A tryptophan sits amid the helices and short loop that form this binding site on ribonuclease VapC from Actinomycetota. Every structure and binding outcome here comes from computation, and nothing has been measured.

The target's sequence is: MDSTPAANRGARHDRARERQASDCRRSCRGPRRVTTYVDSSALIKLYVREADSADAAEILNADPVLVTSWLTHVEVRRNLARLLEGVTLRRAQEVFEHDLDCMAMVNPDERMWRAAADIAEHLGVRTLDAVHLGTAQHLRIPSLTFCTFDLRQGQAARQLGMHVLGC

The starting minibinder's sequence is: MAEGMTKEEFIENAKKELEKIASEGGKVSDLIFFFEEKYQRALEHFDKEDALELLEFFVDVPEKI

Structure prediction before any mutation:
């Protein structure tokens, strides 16, 4: 049985094609037009092959600019370390860190943290999933889409008035 | 610089805070504000790589309480 993690090879293949545009052809003149906030569970599918990794890649590669938060940096690092080891882990982390340079990274502010607490109390999502929702809710970006493959998080995002991709 | 605070001390202090939150009922809002504070403190007192490593220890904890 092939013991090589298929998810890593698949993730590298998909990201290798996108890395030819690693200079971020997207314009950075003036305020950026961002269209999709990416939850950590969706993003990790680019680096670890899962059943829905092809769907995640299609969604995430179609957008010129992705938004996420510092929490995503932490969560993806943690989950890669759980799922991979050795050279495979180091390569996945290198690709991930490179991809983050092409994303808009948000540092949650006081309003976003307060919203997260309210969401966690009232909408039945995991505590840290609420941080992503609170952050996205208060970015003040018209027509922001929320990308998640977690059904409960997606339902909460819709209740908050966001458009949802992935589920 | 967290005068005398090492990464190990950061983690041990955070564990004690979590035990207190759990003993008081484990309110979700307390867990959110706990993570907010640790997030801010780690970035304030440690370089980026160390802060990321420290926060990794606490990513799963809110789910367990």
């Amino acid at each position: 049985m092939d013991s090589t993690p298929a998810a890593n090879r698949g993730a590298r293949h998909d990201r290798a094609r996108e890395r030819q545009a690693s200079d971020c052809r997207r314009s950075c003149r003036g305020p950026r037009r961002v269209t999709t906030y990416v939850d950590s569970s969706a993003l990790i599918k680019l680096y670890v092959r899962e059943a829905d990794s092809a769907d995640a890649a299609e969604i995430l590669n179609a957008d010129p600019v992705l938004v996420t938060s510092w929490l995503t940096h932490v969560e993806v690092r943690r989950n890669l370390a759980r799922l991979l080891e050795g050279v495979t882990l180091r390569r996945a982390q290198e690709v991930f860190e490179h991809d983050l340079d092409c994303m808009a990274m948000v540092n949650p502010d006081e309003r976003m943290w307060r919203a997260a607490a309210d969401i966690a109390e009232h909408l039945g999502v995991r505590t840290l999933d609420a941080v992503h929702l609170g952050t996205a809710q208060h970015l003040r970006i018209p027509s922001l889409t929320f990308c998640t493959f977690d059904l409960r998080q997606g339902q909460a995002a819709r209740q908050l008035g966001m458009h949802v991709l992935g589920c | 610089m967290a005068e005398g605070m090492t990464k190990e001390e950061f983690i041990e202090n955070a564990k004690k805070e979590l035990e207190k939150i759990a003993s008081e009922g484990g309110k979700v809002s307390d867990l959110i504000f706990f993570f907010e504070e640790k997030y801010q403190r780690a970035l304030e007192h440690f370089d980026k790589e160390d802060a990321l490593e420290l926060l990794e220890f606490f990513v799963d904890v809110p789910e367990k309480i």

The binder lays helix 2 across that tryptophan, the target's Trp113, and helix 3 along the target's Trp70, Val74 and Arg78. Throughout, residues numbered up to 65 belong to the binder and higher ones to the target. Each variant is made from, and compared with, the best design so far.

Problem: What does p.Val28Ser + p.Asp47Gly do?

Solution: Predicted affinity increases, and both mutations are kept. Val28 rested on the target's Ala120, whereas Ser28 hydrogen-bonds to Thr127, and nearby Ile32 gains contact with Trp113 and Val131. Loop position 47 makes no lasting target contact in either form. The small hydroxyl side chain may seat helix 2 better, though its effect is not isolated.

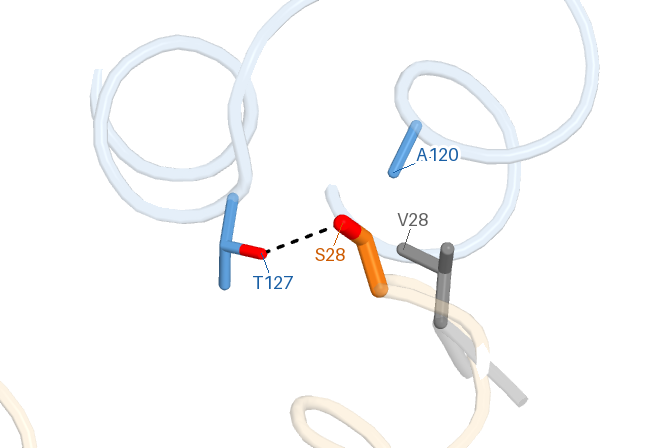
The p.Val28Ser mutation near Ala120 and Thr127, with the old side chain gray, the new one orange and target residues blue. Only one of the repeated predictions is pictured each time, with dashes for its possible hydrogen bonds; the text follows the consensus of the predictions, so the two can differ.

Problem: How does p.Glu56Gln + p.Glu63Met fare?

Solution: It is computed to be strongly unfavorable and is dropped. Glu56 lay against the target's Val74 and Glu63 only grazed Arg82, but the variant cannot be placed reliably. Removing negative charge near the target's arginines could be responsible.

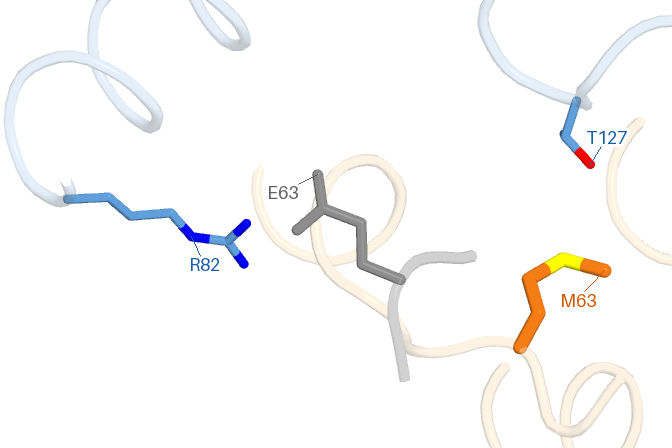
The p.Glu63Met mutation beside target Arg82 and Thr127, overlaid on the earlier design's pose.

Problem: What follows from p.Lys48Arg + p.Leu55Ile + p.Phe58Leu + p.Asp60Pro?

Solution: Predicted affinity decreases sharply, so the set is discarded. Previously, Lys48 met Trp70, Leu55 covered Trp70, Leu71 and Val74, Phe58 touched Trp113, Thr127 and Leu128, and Asp60 formed a salt bridge with Arg78. No dependable binding arrangement remains. Proline may disrupt helix 3, and the reshaped hydrophobic side chains may also fit poorly.

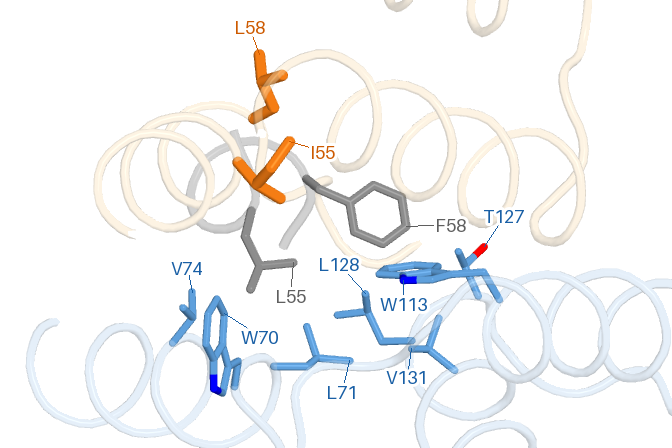
The p.Leu55Ile + p.Phe58Leu mutations on the earlier pose, with target Trp70, Leu71, Val74, Trp113, Thr127, Leu128 and Val131.

Problem: What is the effect of p.Phe35Tyr + p.Glu63Tyr?

Solution: The pair is expected to reduce affinity greatly and is rejected. Phe35 leaned on the target's Trp113 and Glu63 skimmed Arg82, but the binder's placement is now uncertain. A hydroxyl in a hydrophobic contact could be costly, as could losing the charge at 63 again.

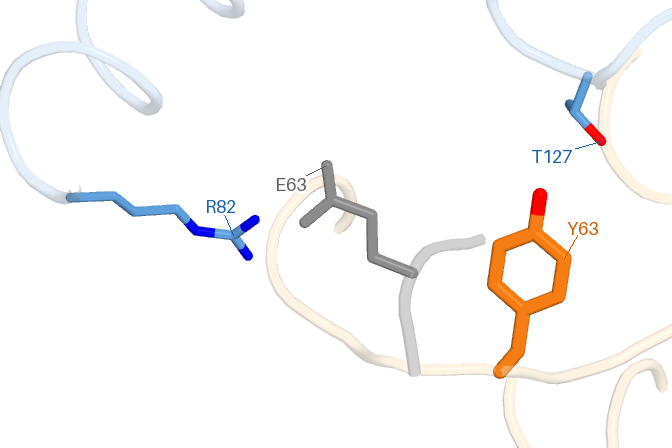
The p.Glu63Tyr mutation superimposed on the earlier pose, near target Arg82 and Thr127.

Problem: What happens with p.Glu36Gly?

Solution: It is computed to be favorable and is carried forward. Glu36 pressed against the target's Trp113, which glycine hardly reaches. The binder's Gln40 now contacts Trp113 and Asp109 and hydrogen-bonds to the Pro108 backbone. Although glycine usually destabilizes helices, removing this side chain seems to make room for a neighbor.

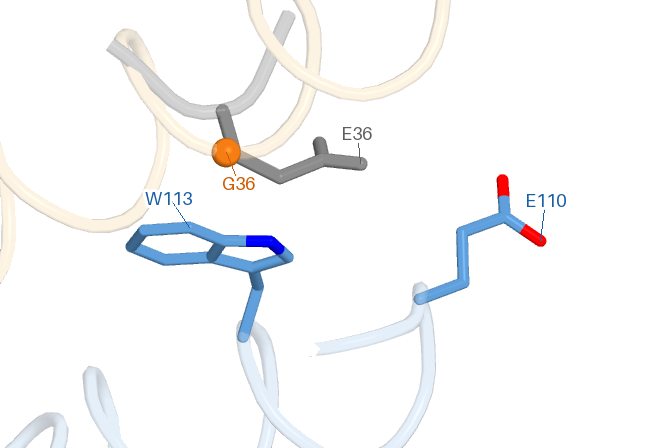
The p.Glu36Gly mutation with target Glu110 and Trp113.

Problem: How does p.Phe33Leu compare?

Solution: Predicted affinity is essentially unchanged, and the mutation is not adopted. Leucine settles against the target's Arg114 and Ala117, where phenylalanine merely brushed Ala117. Ser29 loses contact with Glu121, perhaps offsetting the closer fit.

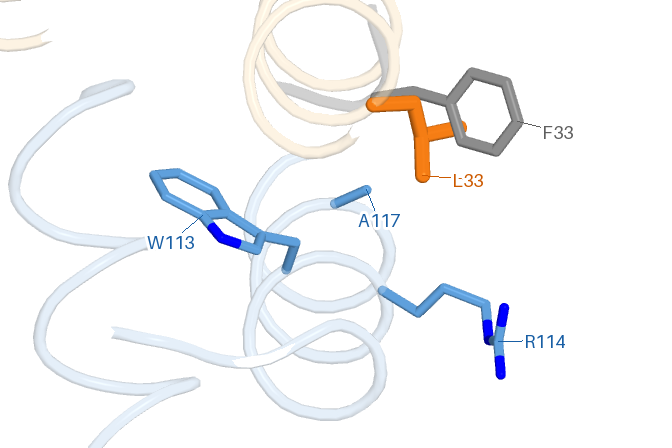
The p.Phe33Leu mutation with target Trp113, Arg114 and Ala117.

Problem: What is the outcome of p.Tyr39Arg + p.Leu43Asp + p.Phe58Tyr + p.Pro62His?

Solution: The set is expected to reduce affinity severely and is not kept. Tyr39 hydrogen-bonded to the target's Asn107 and lay against Trp113, Leu43 touched Asn107, Phe58 covered Thr127 and Leu128, and Pro62 met Thr127. The variant's position on the target is too uncertain to show new contacts. Putting charged or more polar groups into largely nonpolar contacts is probably costly, but no single mutation can be blamed.

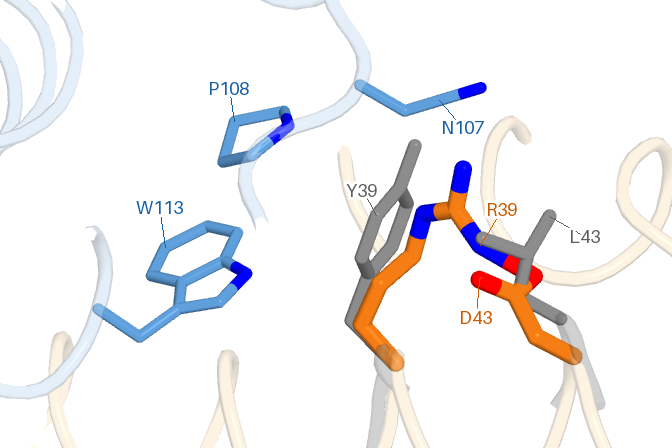
The p.Tyr39Arg + p.Leu43Asp mutations overlaid on the earlier pose, with target Asn107, Pro108 and Trp113.

Problem: What does p.Ile21Leu + p.Phe33Leu + p.Asp60Glu + p.Pro62Met do?

Solution: It is expected to enhance affinity and becomes the best design so far. Pro62 touched Thr127, while Met62 also reaches Leu128. Glu60 lies against Arg78 without the former salt bridge, Leu33 again meets Arg114 and Ala117, and position 21 stays off the interface. Since Leu33 alone was neutral, methionine's hydrophobic reach and better helix compatibility offer a plausible, unproven explanation.

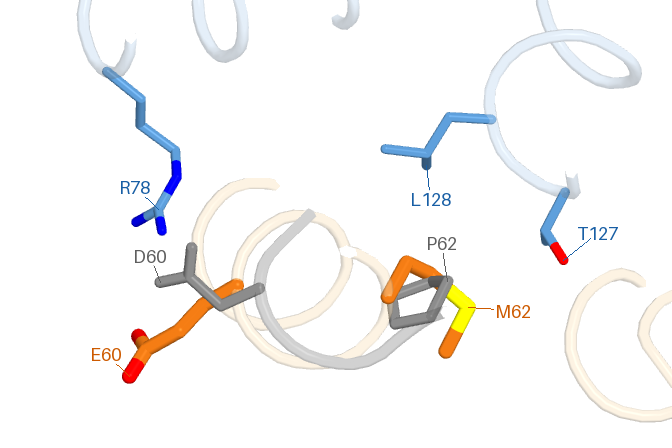
The p.Pro62Met + p.Asp60Glu mutations with target Arg78, Thr127 and Leu128.

Problem: What comes of p.Ser28Asn + p.Phe35Ile + p.Gln40Arg + p.Glu56Arg?

Solution: The set is computed to be roughly neutral and is not retained. Asn28 preserves the hydrogen bond to Thr127, Ile35 the contact with Trp113, and Arg56 the contact with Val74. Arg40 gives up a hydrogen bond to Trp113 but reaches Glu110. These positions appear to accept substitutes that do similar work.

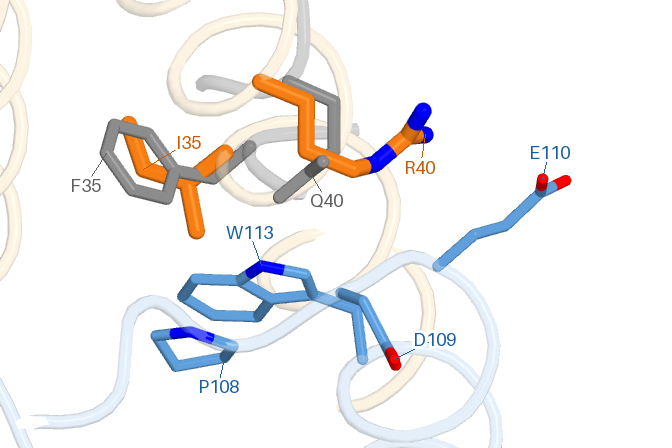
The p.Gln40Arg + p.Phe35Ile mutations with target Pro108, Asp109, Glu110 and Trp113.

Problem: What is the result of p.Tyr39Phe?

Solution: Predicted affinity holds about level, so tyrosine stays. Without its hydroxyl, the ring loses the hydrogen bond to Asn107, keeps Trp113 and adds contact with Trp70 and Pro108. Extra nonpolar packing may compensate for the lost bond.

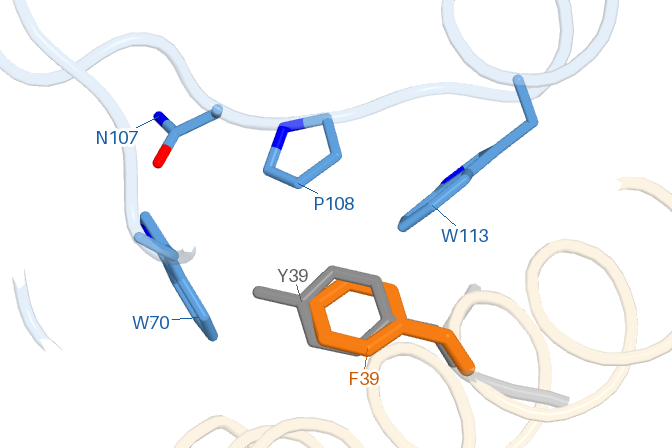
The p.Tyr39Phe mutation with target Trp70, Asn107, Pro108 and Trp113.

Problem: How does p.Leu33Gln + p.Leu43Gln + p.Glu56Arg + p.Glu60Ile perform?

Solution: Little change in affinity is expected, and the set is left aside. Gln33 loses most of leucine's contact with Arg114 and Ala117, while Gln43 hydrogen-bonds to Asn107, which leucine simply touched. Positions 56 and 60 still meet Val74 and Arg78, respectively, suggesting that neither strictly needs an acid.

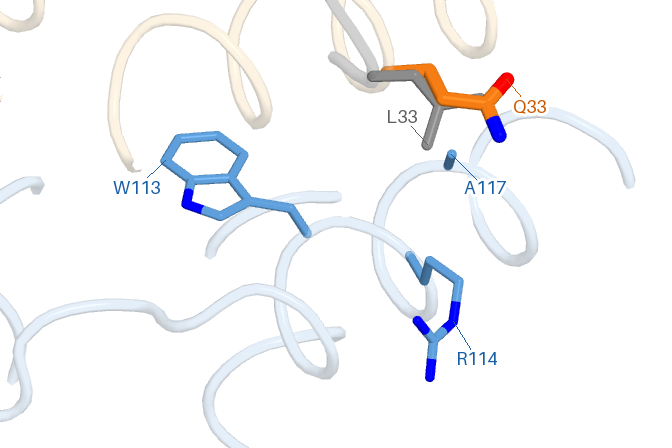
The p.Leu33Gln mutation with target Trp113, Arg114 and Ala117.

Problem: What does p.Gln40Asn do?

Solution: It is computed to be about neutral, and glutamine remains. The shorter amide gives up packing against Asp109 and Trp113, but keeps the Trp113 hydrogen bond and adds another to the Pro108 backbone, apparently an even trade.

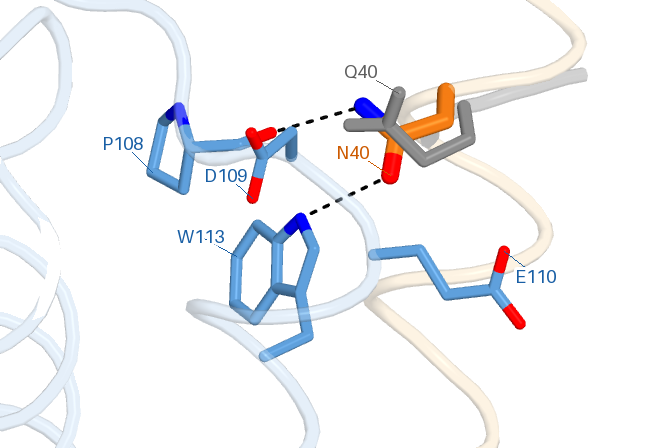
The p.Gln40Asn mutation with target Pro108, Asp109, Glu110 and Trp113.

Problem: What follows from p.Ser29Pro + p.Ile32Thr + p.Leu33Phe + p.Glu56Phe?

Solution: Predicted affinity decreases steeply, and the variant is dropped. Thr32 loses isoleucine's reach to Thr127 and Val131, and position 29 shifts from Ala117 to Ala120 and Glu121. Phe33 only grazes Ala117, while Phe56 stays on Val74. The binder's Glu63 also comes near the like-charged Glu75. Poorer hydrophobic filling at 32 is one likely contributor.

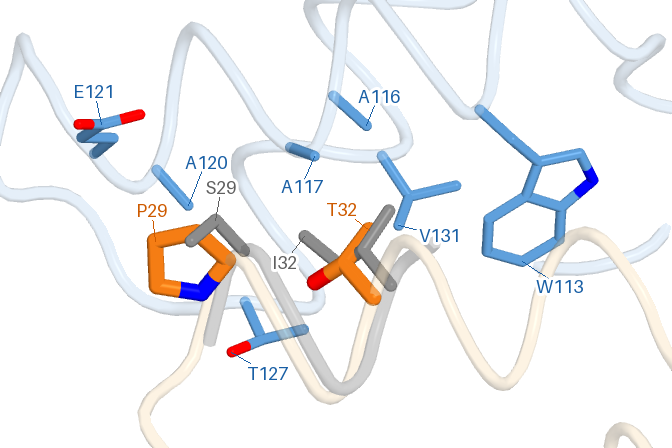
The p.Ile32Thr + p.Ser29Pro mutations with target Trp113, Ala116, Ala117, Ala120, Glu121, Thr127 and Val131.

Problem: How does p.Phe10Tyr + p.Lys27Ser + p.Lys38Ala + p.Gln40Asn fare?

Solution: Modelled affinity barely moves, so none of these is kept. Positions 10, 27 and 38 make no persistent target contact before or after. Asn40 again hydrogen-bonds to Trp113 and the Pro108 backbone, consistent with its neutral result alone.

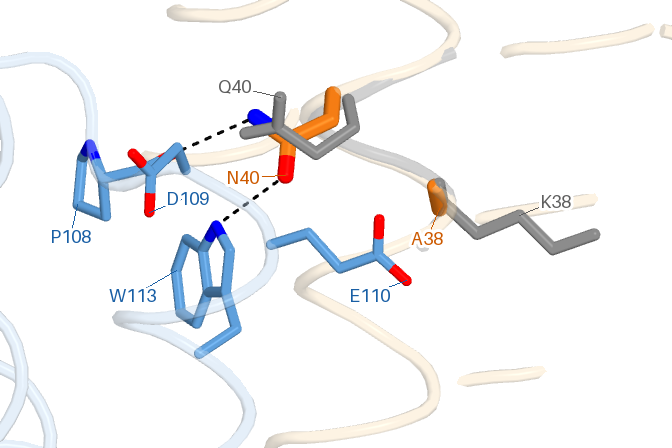
The p.Gln40Asn + p.Lys38Ala mutations with target Pro108, Asp109, Glu110 and Trp113.

Problem: What happens with p.Lys48Gln?

Solution: Affinity is expected to stay much the same, and lysine is retained. Glutamine keeps the Trp70 contact and adds a hydrogen bond to Asn107. Such a bond may gain little if it merely replaces bonds to water.

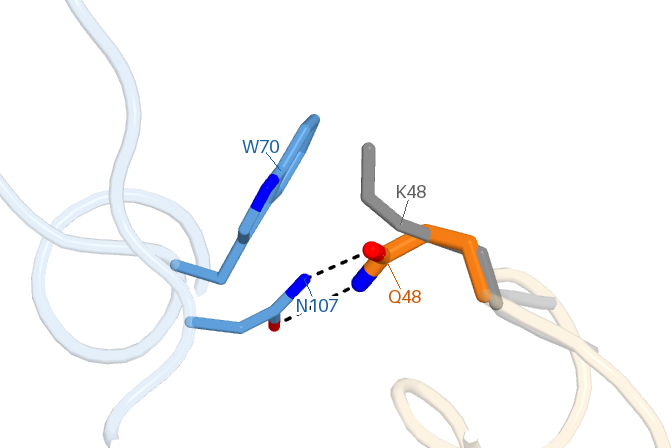
The p.Lys48Gln mutation with target Trp70 and Asn107.

Problem: What is the effect of p.Leu33Ile + p.Leu43Ala + p.Glu56Ile + p.Phe58Val?

Solution: The set is computed to be highly unfavorable and is discarded. Ile33 and Ile56 maintain their predecessors' contacts, but Val58 loses Leu128, Ala43 scarcely reaches Asn107, and Gln40 no longer rests on Trp113. Shrinking the side chains at 43 and 58 may leave gaps, although neither change is tested alone.

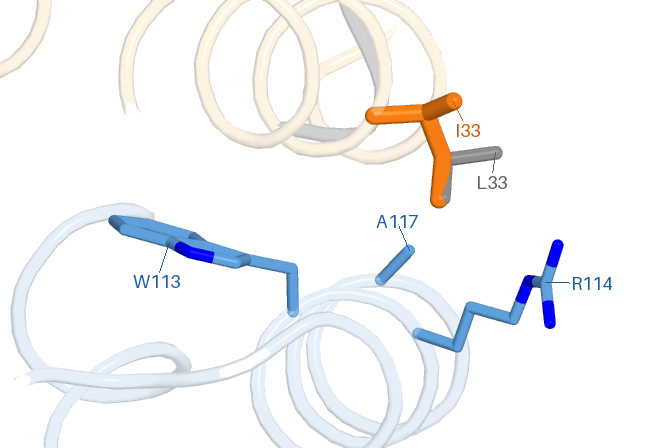
The p.Leu33Ile mutation with target Trp113, Arg114 and Ala117.

The overall best design carries p.Ile21Leu + p.Val28Ser + p.Phe33Leu + p.Glu36Gly + p.Asp47Gly + p.Asp60Glu + p.Pro62Met. Its predicted affinity is far higher than the starting design's, and its interface is modelled with confidence.

Its sequence is: MAEGMTKEEFIENAKKELEKLASEGGKSSDLILFFGEKYQRALEHFGKEDALELLEFFVEVMEKI

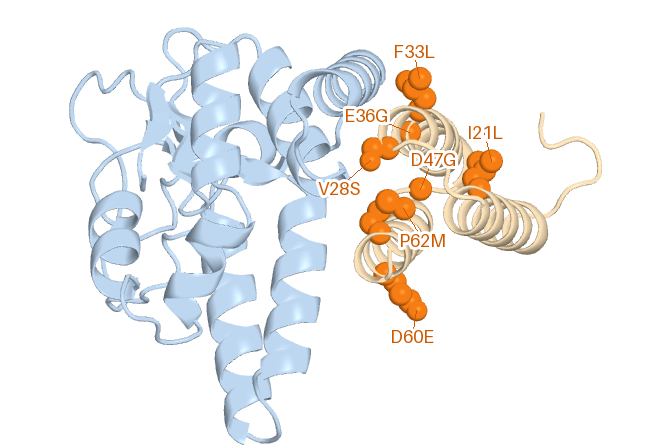
The final complex, with the target pale blue, the binder pale orange and side chains that differ from the start as orange spheres.

The predictions favor a hydrophobic face on helix 2, with Ile32 reaching among the target's Trp113, Ala116, Ala117, Thr127 and Val131, a nonpolar residue at 35 and an aromatic ring at 39. Around it, they favor a small hydrogen-bonding residue at 28 for Thr127, and glycine at 36 with a polar side chain at 40 beside Trp113. On helix 3, Leu55, Phe58, Val59 and Met62 supply hydrophobic cover from Trp70 and Val74 to Leu128, while Glu63 forms a salt bridge with Arg78. Positions 33, 48, 56 and 60 allow some variety. On the evidence of combined mutations only, the changes to avoid are new prolines in the interface helices, smaller side chains at 32 or 58, charges at 39 and 43, and loss of the acid at 63.